User: The target is a carboxymuconolactone decarboxylase-like domain-containing protein: MSGSDEGSADRLREFTEFRQRMNQRILAEPNQVVRRFFALDTQTYQAGTLDVKTKELLGLVASMVLRCDDCISYHVAQCKEAGVSREEFFETFSVGLVVGGSIVIPHLRRAVDFLDQLESGAQAPAPHAHD

The starting nanobody, numbered sequentially, is: QVQLVETGGGLVQPGGSLRLSCTASGFGLVFSNMNWVRQAPGKGLEWLSGIEARLDLTYYADSVKGRFTISRDNAKNTLYLQMNSLQPDDTAVYFCAKEIRSSNARDFGDKKFIWGQGTQVTVSS

Here is the predicted structure of the unmutated complex.
Amino acid sequence: MSGSDEGSADRLREFTEFRQRMNQRILAEPNQVVRRFFALDTQTYQAGTLDVKTKELLGLVASMVLRCDDCISYHVAQCKEAGVSREEFFETFSVGLVVGGSIVIPHLRRAVDFLDQLESGAQAPAPHAHD
Amino acid sequence: QVQLVETGGGLVQPGGSLRLSCTASGFGLVFSNMNWVRQAPGKGLEWLSGIEARLDLTYYADSVKGRFTISRDNAKNTLYLQMNSLQPDDTAVYFCAKEIRSSNARDFGDKKFIWGQGTQVTVSS
């Protein structure tokens, strides 16, 4: 497992597996308000007058100020998918820090750790699939 | 570097089945909108199926609904297309495609994609 730290890969894997499993479980319930809210979330981050990259960065900084670690993790992943560079991430993080104050710092630590995991997985994926 | 490699094509009898695989490198499939597209000889591109990243919702063209199933294995970073009840008009090169979210395209037809090299599927007796 020399291509990635197993502790690091565990956090990324645990986040994505839990999110995928529980979203599937939640949407299996016949509650229209919940289903429509999830659909609105998807629609919100599609390109409009603002492009996808801008919308994901807005979601990221808002999530940082709200200190929602899972929200931050997802937006970091979607920002990276949208082509946000590490330099652009840190400028965005600086906005979150200035707006939210020092209480954002623990959430910034977690955000940077998650971004590092995503970058490690993209460069040297060594999946632990049970073939 | 982002790459997609399709495998699993081949020659199959009418009514048969194949499972195509698309292995991704340089990015995680779990966070990407992924699609299958085919091109029959002398024809344009035909979108077949997609899986969207936020909710794992799947979509199918009417021409393949009920016969084809898209899925992915996040641990293997691999996208699949299970194709059942194949007929001669399913003969085509099959591509997987990663949506480029940094584009400003708003409709599926205007979106940009990263494509694999394709895999040939031939359905004939």
């Amino acid at each position: 497992m020399s291509g990635s730290d197993e502790g690091s890969a565990d956090r990324l894997r645990e986040f994505t597996e839990f999110r995928q499993r529980m979203n599937q479980r939640i949407l299996a319930e016949p509650n229209q308000v919940v289903r429509r809210f999830f659909a609105l979330d998807t629609q919100t981050y599609q390109a409009g007058t603002l492009d996808v990259k801008t919308k994901e960065l807005l979601g990221l900084v808002a999530s940082m100020v709200l200190r929602c670690d899972d929200c931050i993790s997802y937006h970091v992943a979607q920002c990276k998918e949208a082509g946000v560079s590490r330099e652009e991430f840190f400028e965005t993080f600086s906005v979150g820090l200035v707006v939210g104050g020092s209480i954002v710092i623990p959430h910034l630590r977690r955000a940077v750790d998650f971004l590092d995991q995503l970058e490690s997985g993209a460069q040297a994926p060594a999946p632990h699939a049970h073939d | 570097q982002v790459q997609l490699v399709e495998t699993g094509g081949g020659l199959v009898q009418p009514g048969g089945s194949l499972r195509l695989s698309c292995t991704a490198s340089g990015f995680g499939l779990v966070f990407s909108n992924m699609n299958w597209v085919r091109q029959a000889p002398g024809k344009g591109l035909e979108w077949l199926s997609g899986i969207e990243a936020r909710l794992d919702l799947t979509y199918y063209a009417d021409s393949v609904k009920g016969r084809f199933t898209i899925s992915r294995d996040n641990a293997k970073n691999t996208l699949y297309l299970q194709m059942n009840s194949l007929q001669p008009d399913d003969t085509a090169v099959y591509f997987c495609a990663k949506e480029i979210r940094s584009s400003n395209a708003r409709d599926f037809g205007d979106k940009k994609f990263i494509w694999g090299q394709g895999t040939q599927v031939t359905v004939s007796s």

Model: All structures and outcomes here are computed predictions, and real binding may differ.

User: The first candidate changes glycine 28 to isoleucine in the binder's CDR1, where glycine makes no lasting target contact. Should we expect improvement?

Model: Yes, improvement is expected, and the mutation is kept. Ile28 rests against target Leu118, Gly121 and Ala122, probably covering nonpolar surface that glycine cannot reach.

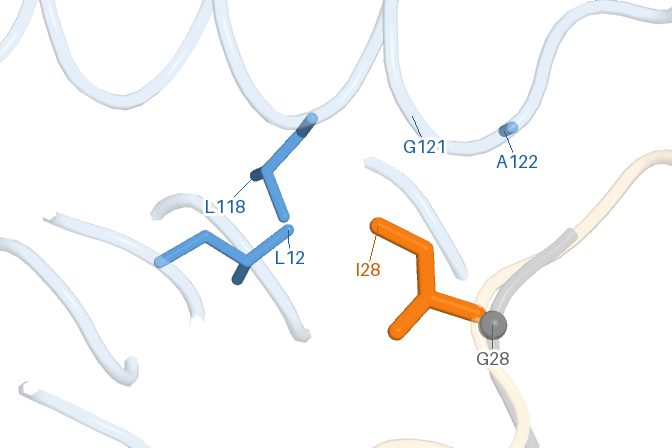
Glycine 28 to isoleucine near target Leu118, Gly121 and Ala122, with the old residue gray, the new orange and the target's blue. These views use one predicted model apiece and draw its polar contacts as dashes; the discussion ignores those that don't recur across predictions.

User: In CDR2, Arg54 forms a salt bridge with target Asp41, touches Thr42 and Tyr74, and makes a backbone hydrogen bond with the like-charged Arg19. Does arginine 54 to leucine bind more tightly or loosely than the best design so far?

Model: Far more loosely, by prediction. No reliable bound arrangement emerges. Leucine removes possible repulsion from target Arg19, but losing the salt bridge probably costs more.

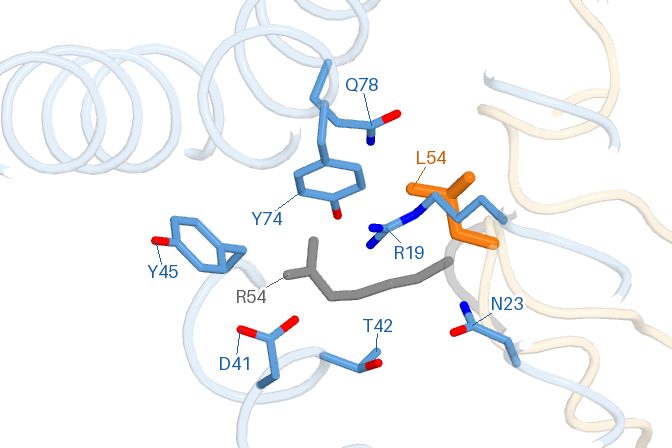
Arginine 54 to leucine near target Arg19, Asp41 and Tyr74.

User: Phe31 in CDR1 nestles among target Leu12, Phe15, Thr16, Tyr74, Ala77 and Leu118, with a backbone hydrogen bond to Gln78. Determine whether binding rises after phenylalanine 31 to asparagine.

Model: No, predicted binding falls steeply, and the binder's placement becomes uncertain. A small polar amide seems poorly suited to this largely hydrophobic pocket.

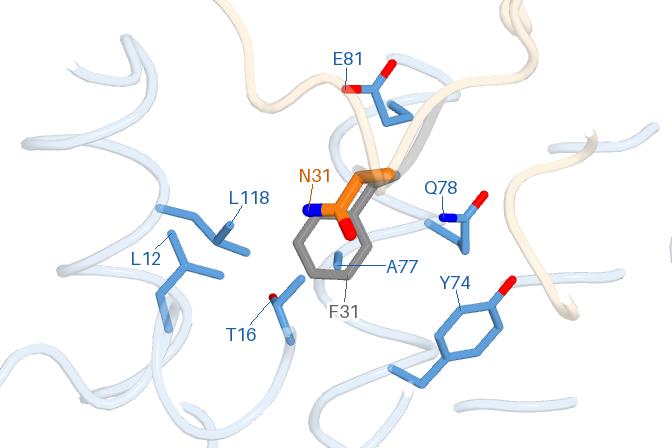
Phenylalanine 31 to asparagine near target Leu12, Tyr74 and Leu118.

User: Binder Ala53 grazes target Arg19, Tyr74 and Gln78, while Ile100 in CDR3 has no consistent partner. Should alanine 53 to serine with isoleucine 100 to aspartate help?

Model: No, expect no meaningful change, so neither is kept. Both positions stay peripheral. CDR3 gains contacts with target Asp51 and Gly48 while binder Phe31 loses target Tyr74, shifts that may cancel out.

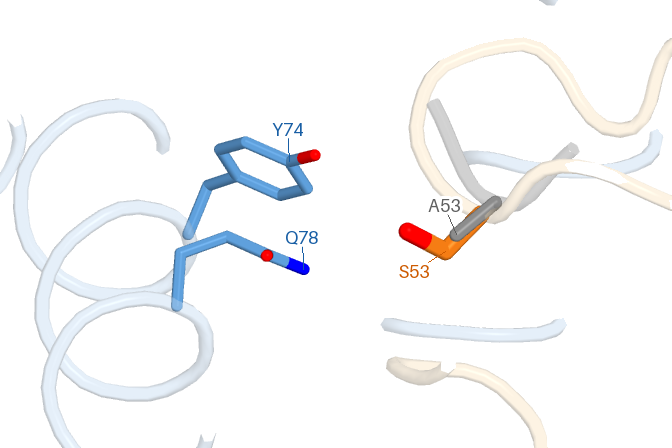
Alanine 53 to serine near target Tyr74 and Gln78.

User: Returning to the arginine paired with target Asp41, does arginine 54 to threonine tighten or loosen binding?

Model: It loosens predicted binding, so arginine stays. Thr54 keeps the backbone bond with target Arg19 and hydrogen-bonds to Tyr74, which apparently cannot replace the salt bridge and packing. Binder Phe31 also loses target Tyr74.

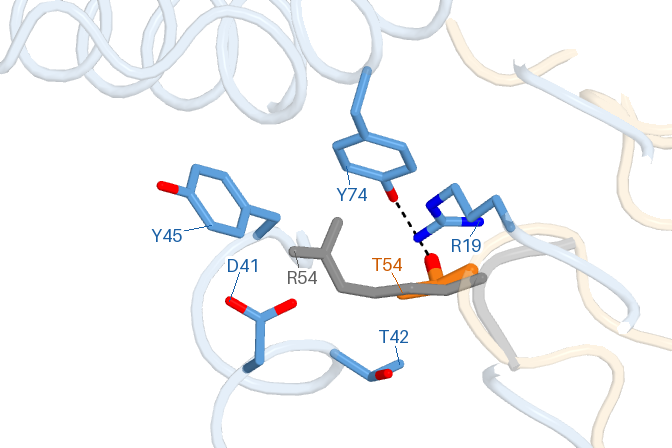
Arginine 54 to threonine near target Arg19, Asp41 and Tyr74.

User: That arginine also lies against target Thr42 and Tyr74. Does binding rise after arginine 54 to tyrosine?

Model: No, it is predicted to fall sharply, with no dependable complex. A bulky neutral ring seems no substitute for a flexible, positively charged chain.

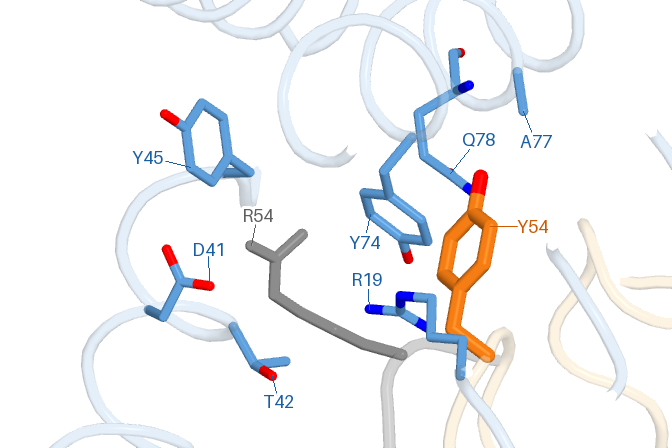
Arginine 54 to tyrosine, overlaid on the earlier pose, near target Asp41, Thr42 and Tyr74.

User: Binder Ile28 touches target Leu118, Gly121 and Ala122, and Leu55 in CDR2 touches target Leu27 and Phe38. Should we expect improvement from isoleucine 28 to leucine with leucine 55 to valine?

Model: Yes, a gain is expected, making this the best design so far. Leu28 now meets target Leu12, and Val55 keeps only target Phe38. Binder Glu52 and Asp56 gain hydrogen bonds to target Thr42 and Asn23, respectively. Binder Arg54 loses its salt bridge with target Asp41 but escapes Arg19's charge. CDR2 may be settling more favorably, though neither mutation can be credited alone.

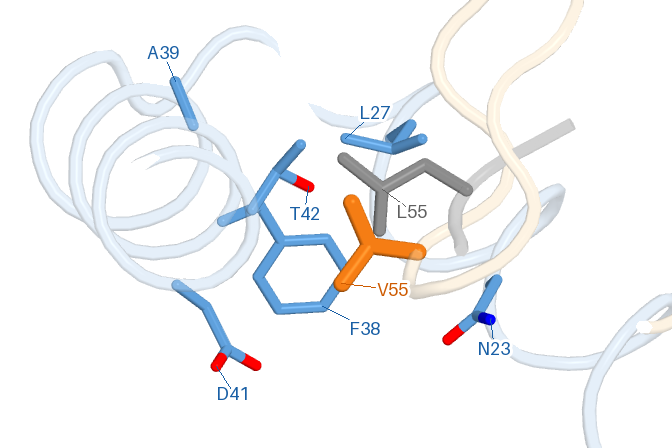
Leucine 55 to valine near target Leu27 and Phe38.

User: Binder Phe31 still occupies the pocket between target Leu12, Tyr74 and Leu118. Is binding tighter or looser with phenylalanine 31 to isoleucine?

Model: Much looser, as modelled. Ile31 retains only target Ala77 and the backbone bond to Gln78, and binder Asp56 loses target Asn23. Hydrophobicity alone seems insufficient without the ring's size and shape.

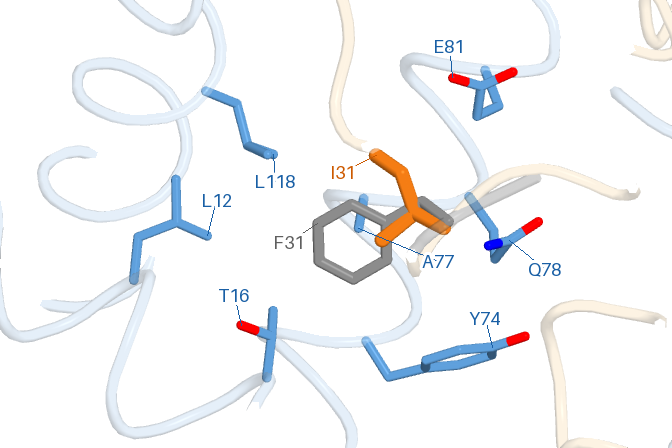
Phenylalanine 31 to isoleucine near target Leu12, Ala77 and Gln78.

User: Binder Arg54 now forms a salt bridge with target Glu56 and lies against Asp41, Tyr45 and Tyr74. Phe108 in CDR3 has no stable contact. Does binding rise after arginine 54 to proline with phenylalanine 108 to serine?

Model: No, computed binding drops greatly, leaving no trustworthy placement. Proline removes the charge and may distort the loop, although the serine could contribute.

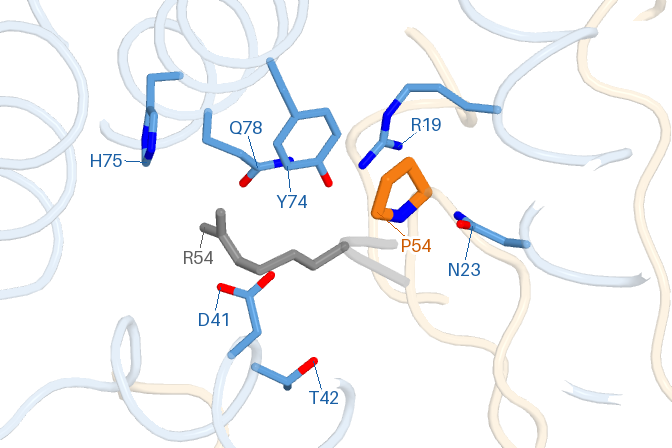
Arginine 54 to proline, overlaid on the earlier pose, near target Arg19, Asp41 and Tyr74.

User: Binder Val55 touches target Phe38, while Lys111 in CDR3 has no regular partner. Should valine 55 to asparagine with lysine 111 to arginine improve the binder?

Model: Yes, improvement is expected, and both carry forward. Asn55 stays against target Phe38 and hydrogen-bonds to its backbone and to Asp41, while Arg111 only brushes target Gln46. Binder Leu57 and Arg101 add packing against target Phe38 and Glu56, respectively. The amide's bonds are a plausible explanation, but the mutations are not tested separately.

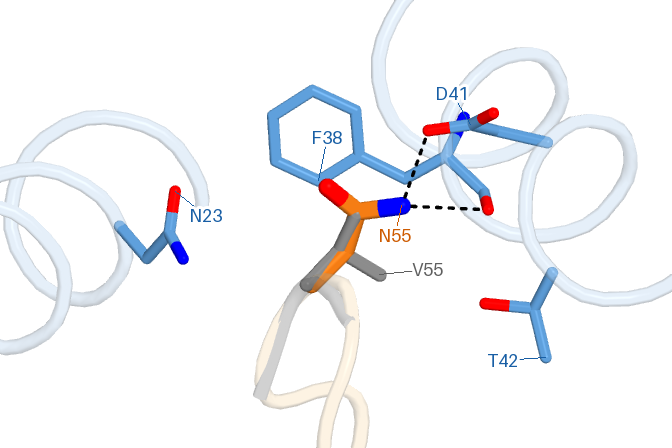
Valine 55 to asparagine near target Phe38 and Asp41.

User: Binder Asn55 bonds with target Phe38 and Asp41, and binder Asp56 with target Asn23. Does asparagine 55 to leucine with aspartate 56 to tyrosine bind more tightly or loosely?

Model: Far more loosely, in the prediction. Leu55 touches target Leu27 and Phe38, while Tyr56 hydrogen-bonds to target Arg19 and touches Gln20. The old residues' hydrogen bonds vanish, as does binder Glu52's bond to target Thr42. Those losses probably outweigh binder Arg54 regaining its salt bridge with target Asp41.

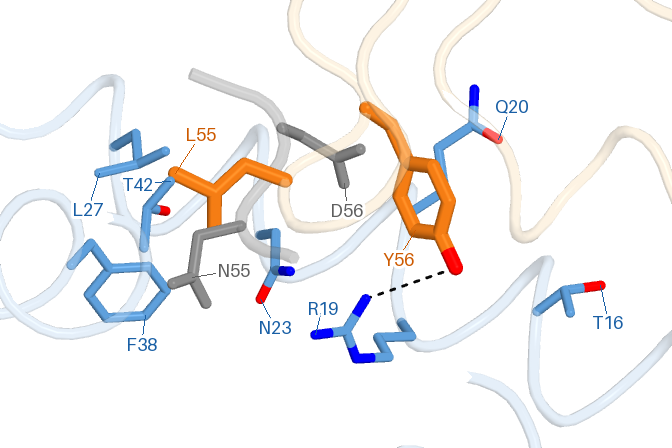
Asparagine 55 to leucine and aspartate 56 to tyrosine near target Arg19, Asn23 and Phe38.

User: Binder Arg54 pairs with target Glu56, and Arg106 in CDR3 skims target Ala47 and Gly48. Determine whether binding rises after arginine 54 to tyrosine with arginine 106 to proline.

Model: No, predicted binding falls heavily, with no clear docking position. Tyrosine alone is already very unfavorable in an earlier design, so proline's share is unknown.

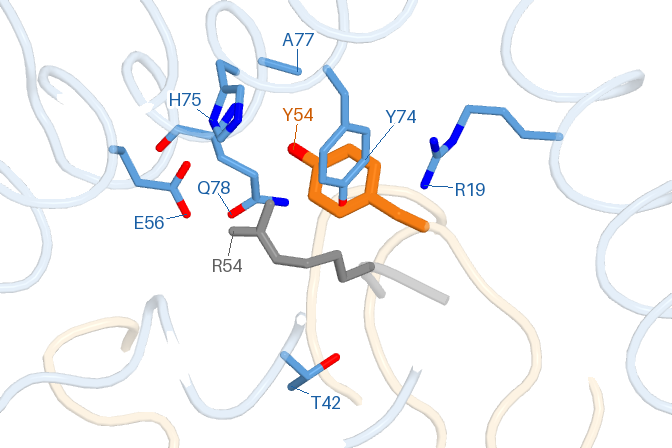
Arginine 54 to tyrosine, overlaid on the earlier pose, near target Glu56 and Tyr74.

User: Should we expect improvement from arginine 54 to glycine with tyrosine 59 to arginine? These replace the partner of target Glu56 and a CDR2 residue lightly touching target Ala39.

Model: No, expect a large decline. The modelled complex is too uncertain to read contacts from, but adding a charge at binder position 59 apparently cannot make up for the missing side chain.

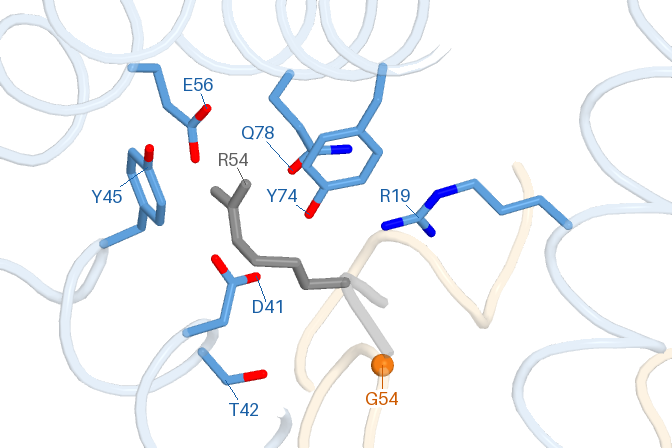
Arginine 54 to glycine near target Asp41, Glu56 and Tyr74.

User: Binder Glu52 hydrogen-bonds to target Thr42, and binder Arg54 reaches target Tyr45 and Glu56. Is binding tighter or looser after glutamate 52 to threonine with arginine 54 to glutamine?

Model: It is predicted to be much looser. Thr52 touches target Thr42 without the hydrogen bond. Gln54 keeps the backbone bonds and adds a bond to target Tyr74, but forms no salt bridge. Binder Ala53 and Asn55 lose bonds to target Tyr74 and Asp41, respectively, suggesting that the pair disturbs a shared polar network.

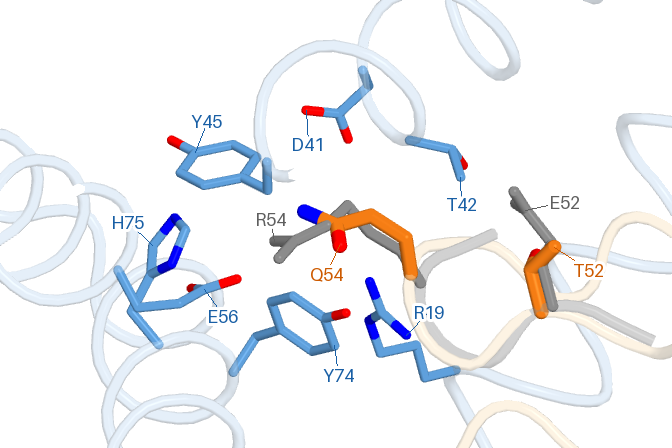
Glutamate 52 to threonine and arginine 54 to glutamine near target Thr42, Glu56 and Tyr74.

User: Ser32 in CDR1 hydrogen-bonds to target Glu81, and binder Asn55 to target Phe38 and Asp41. Does binding rise after serine 32 to histidine with asparagine 55 to leucine?

Model: No, expected binding falls sharply. His32 still bonds to target Glu81, but binder Lys98 loses its salt bridge there and Arg101 its packing. Leu55 touches target Phe38 and Asp41 without hydrogen bonds. Crowding by histidine and loss of the amide may both matter.

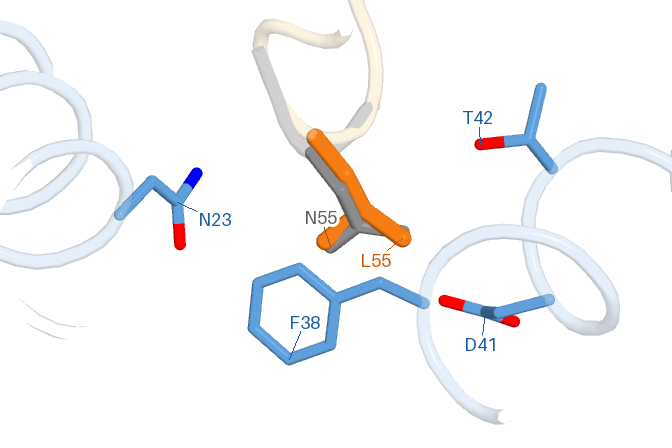
Asparagine 55 to leucine near target Phe38 and Asp41.

User: Ser102 in CDR3 just reaches target Val52. Should serine 102 to valine improve the binder?

Model: No, expect no meaningful change, so serine stays. Valine also only grazes target Val52, probably burying too little surface to matter.

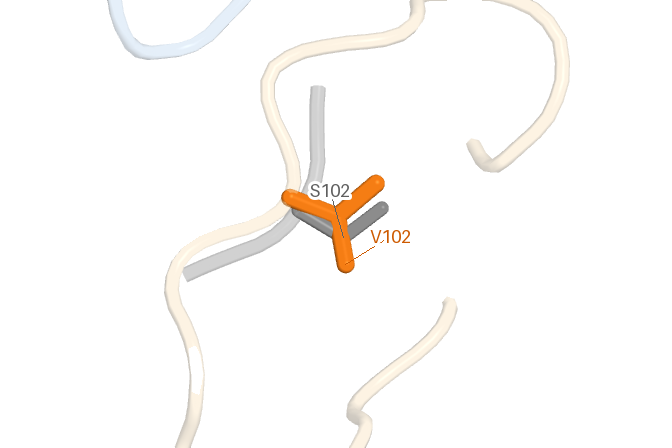
Serine 102 to valine, with no target residue close enough to draw.

User: Which design is best overall?

Model: It combines glycine 28 to leucine, leucine 55 to asparagine and lysine 111 to arginine. Its interface is confidently modelled, and its predicted binding is far better than the start's: QVQLVETGGGLVQPGGSLRLSCTASGFLLVFSNMNWVRQAPGKGLEWLSGIEARNDLTYYADSVKGRFTISRDNAKNTLYLQMNSLQPDDTAVYFCAKEIRSSNARDFGDRKFIWGQGTQVTVSS

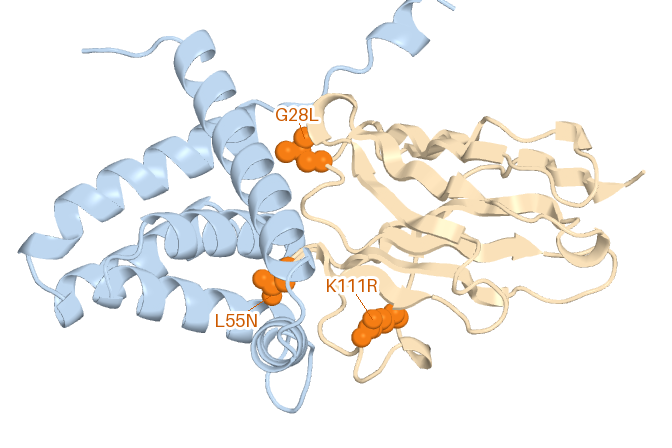
The final complex, with the target pale blue, the binder pale orange and side chains differing from the start as orange spheres.

User: What does this target want from a binder?

Model: The predictions favor phenylalanine at binder position 31, filling the pocket around target Leu12, Tyr74 and Leu118, and arginine at 54, offering length and positive charge near target Asp41 and Glu56. An aliphatic side chain appears useful at binder position 28.

They also favor polar partners, though the evidence comes from paired mutations: binder Glu52, Asn55 and Asp56 bond with target Thr42, Asp41 and Asn23, respectively, and binder Ser32 and Lys98 engage target Glu81. Binder Arg101, never varied, forms another salt bridge with target Glu56.

Changes at the binder's peripheral positions 53, 100 and 102 offer little in the candidates tried. The predictions argue against replacing binder Phe31 or Arg54, and more tentatively against crowding target Glu81 or trading CDR2's hydrogen bonds for hydrophobic bulk.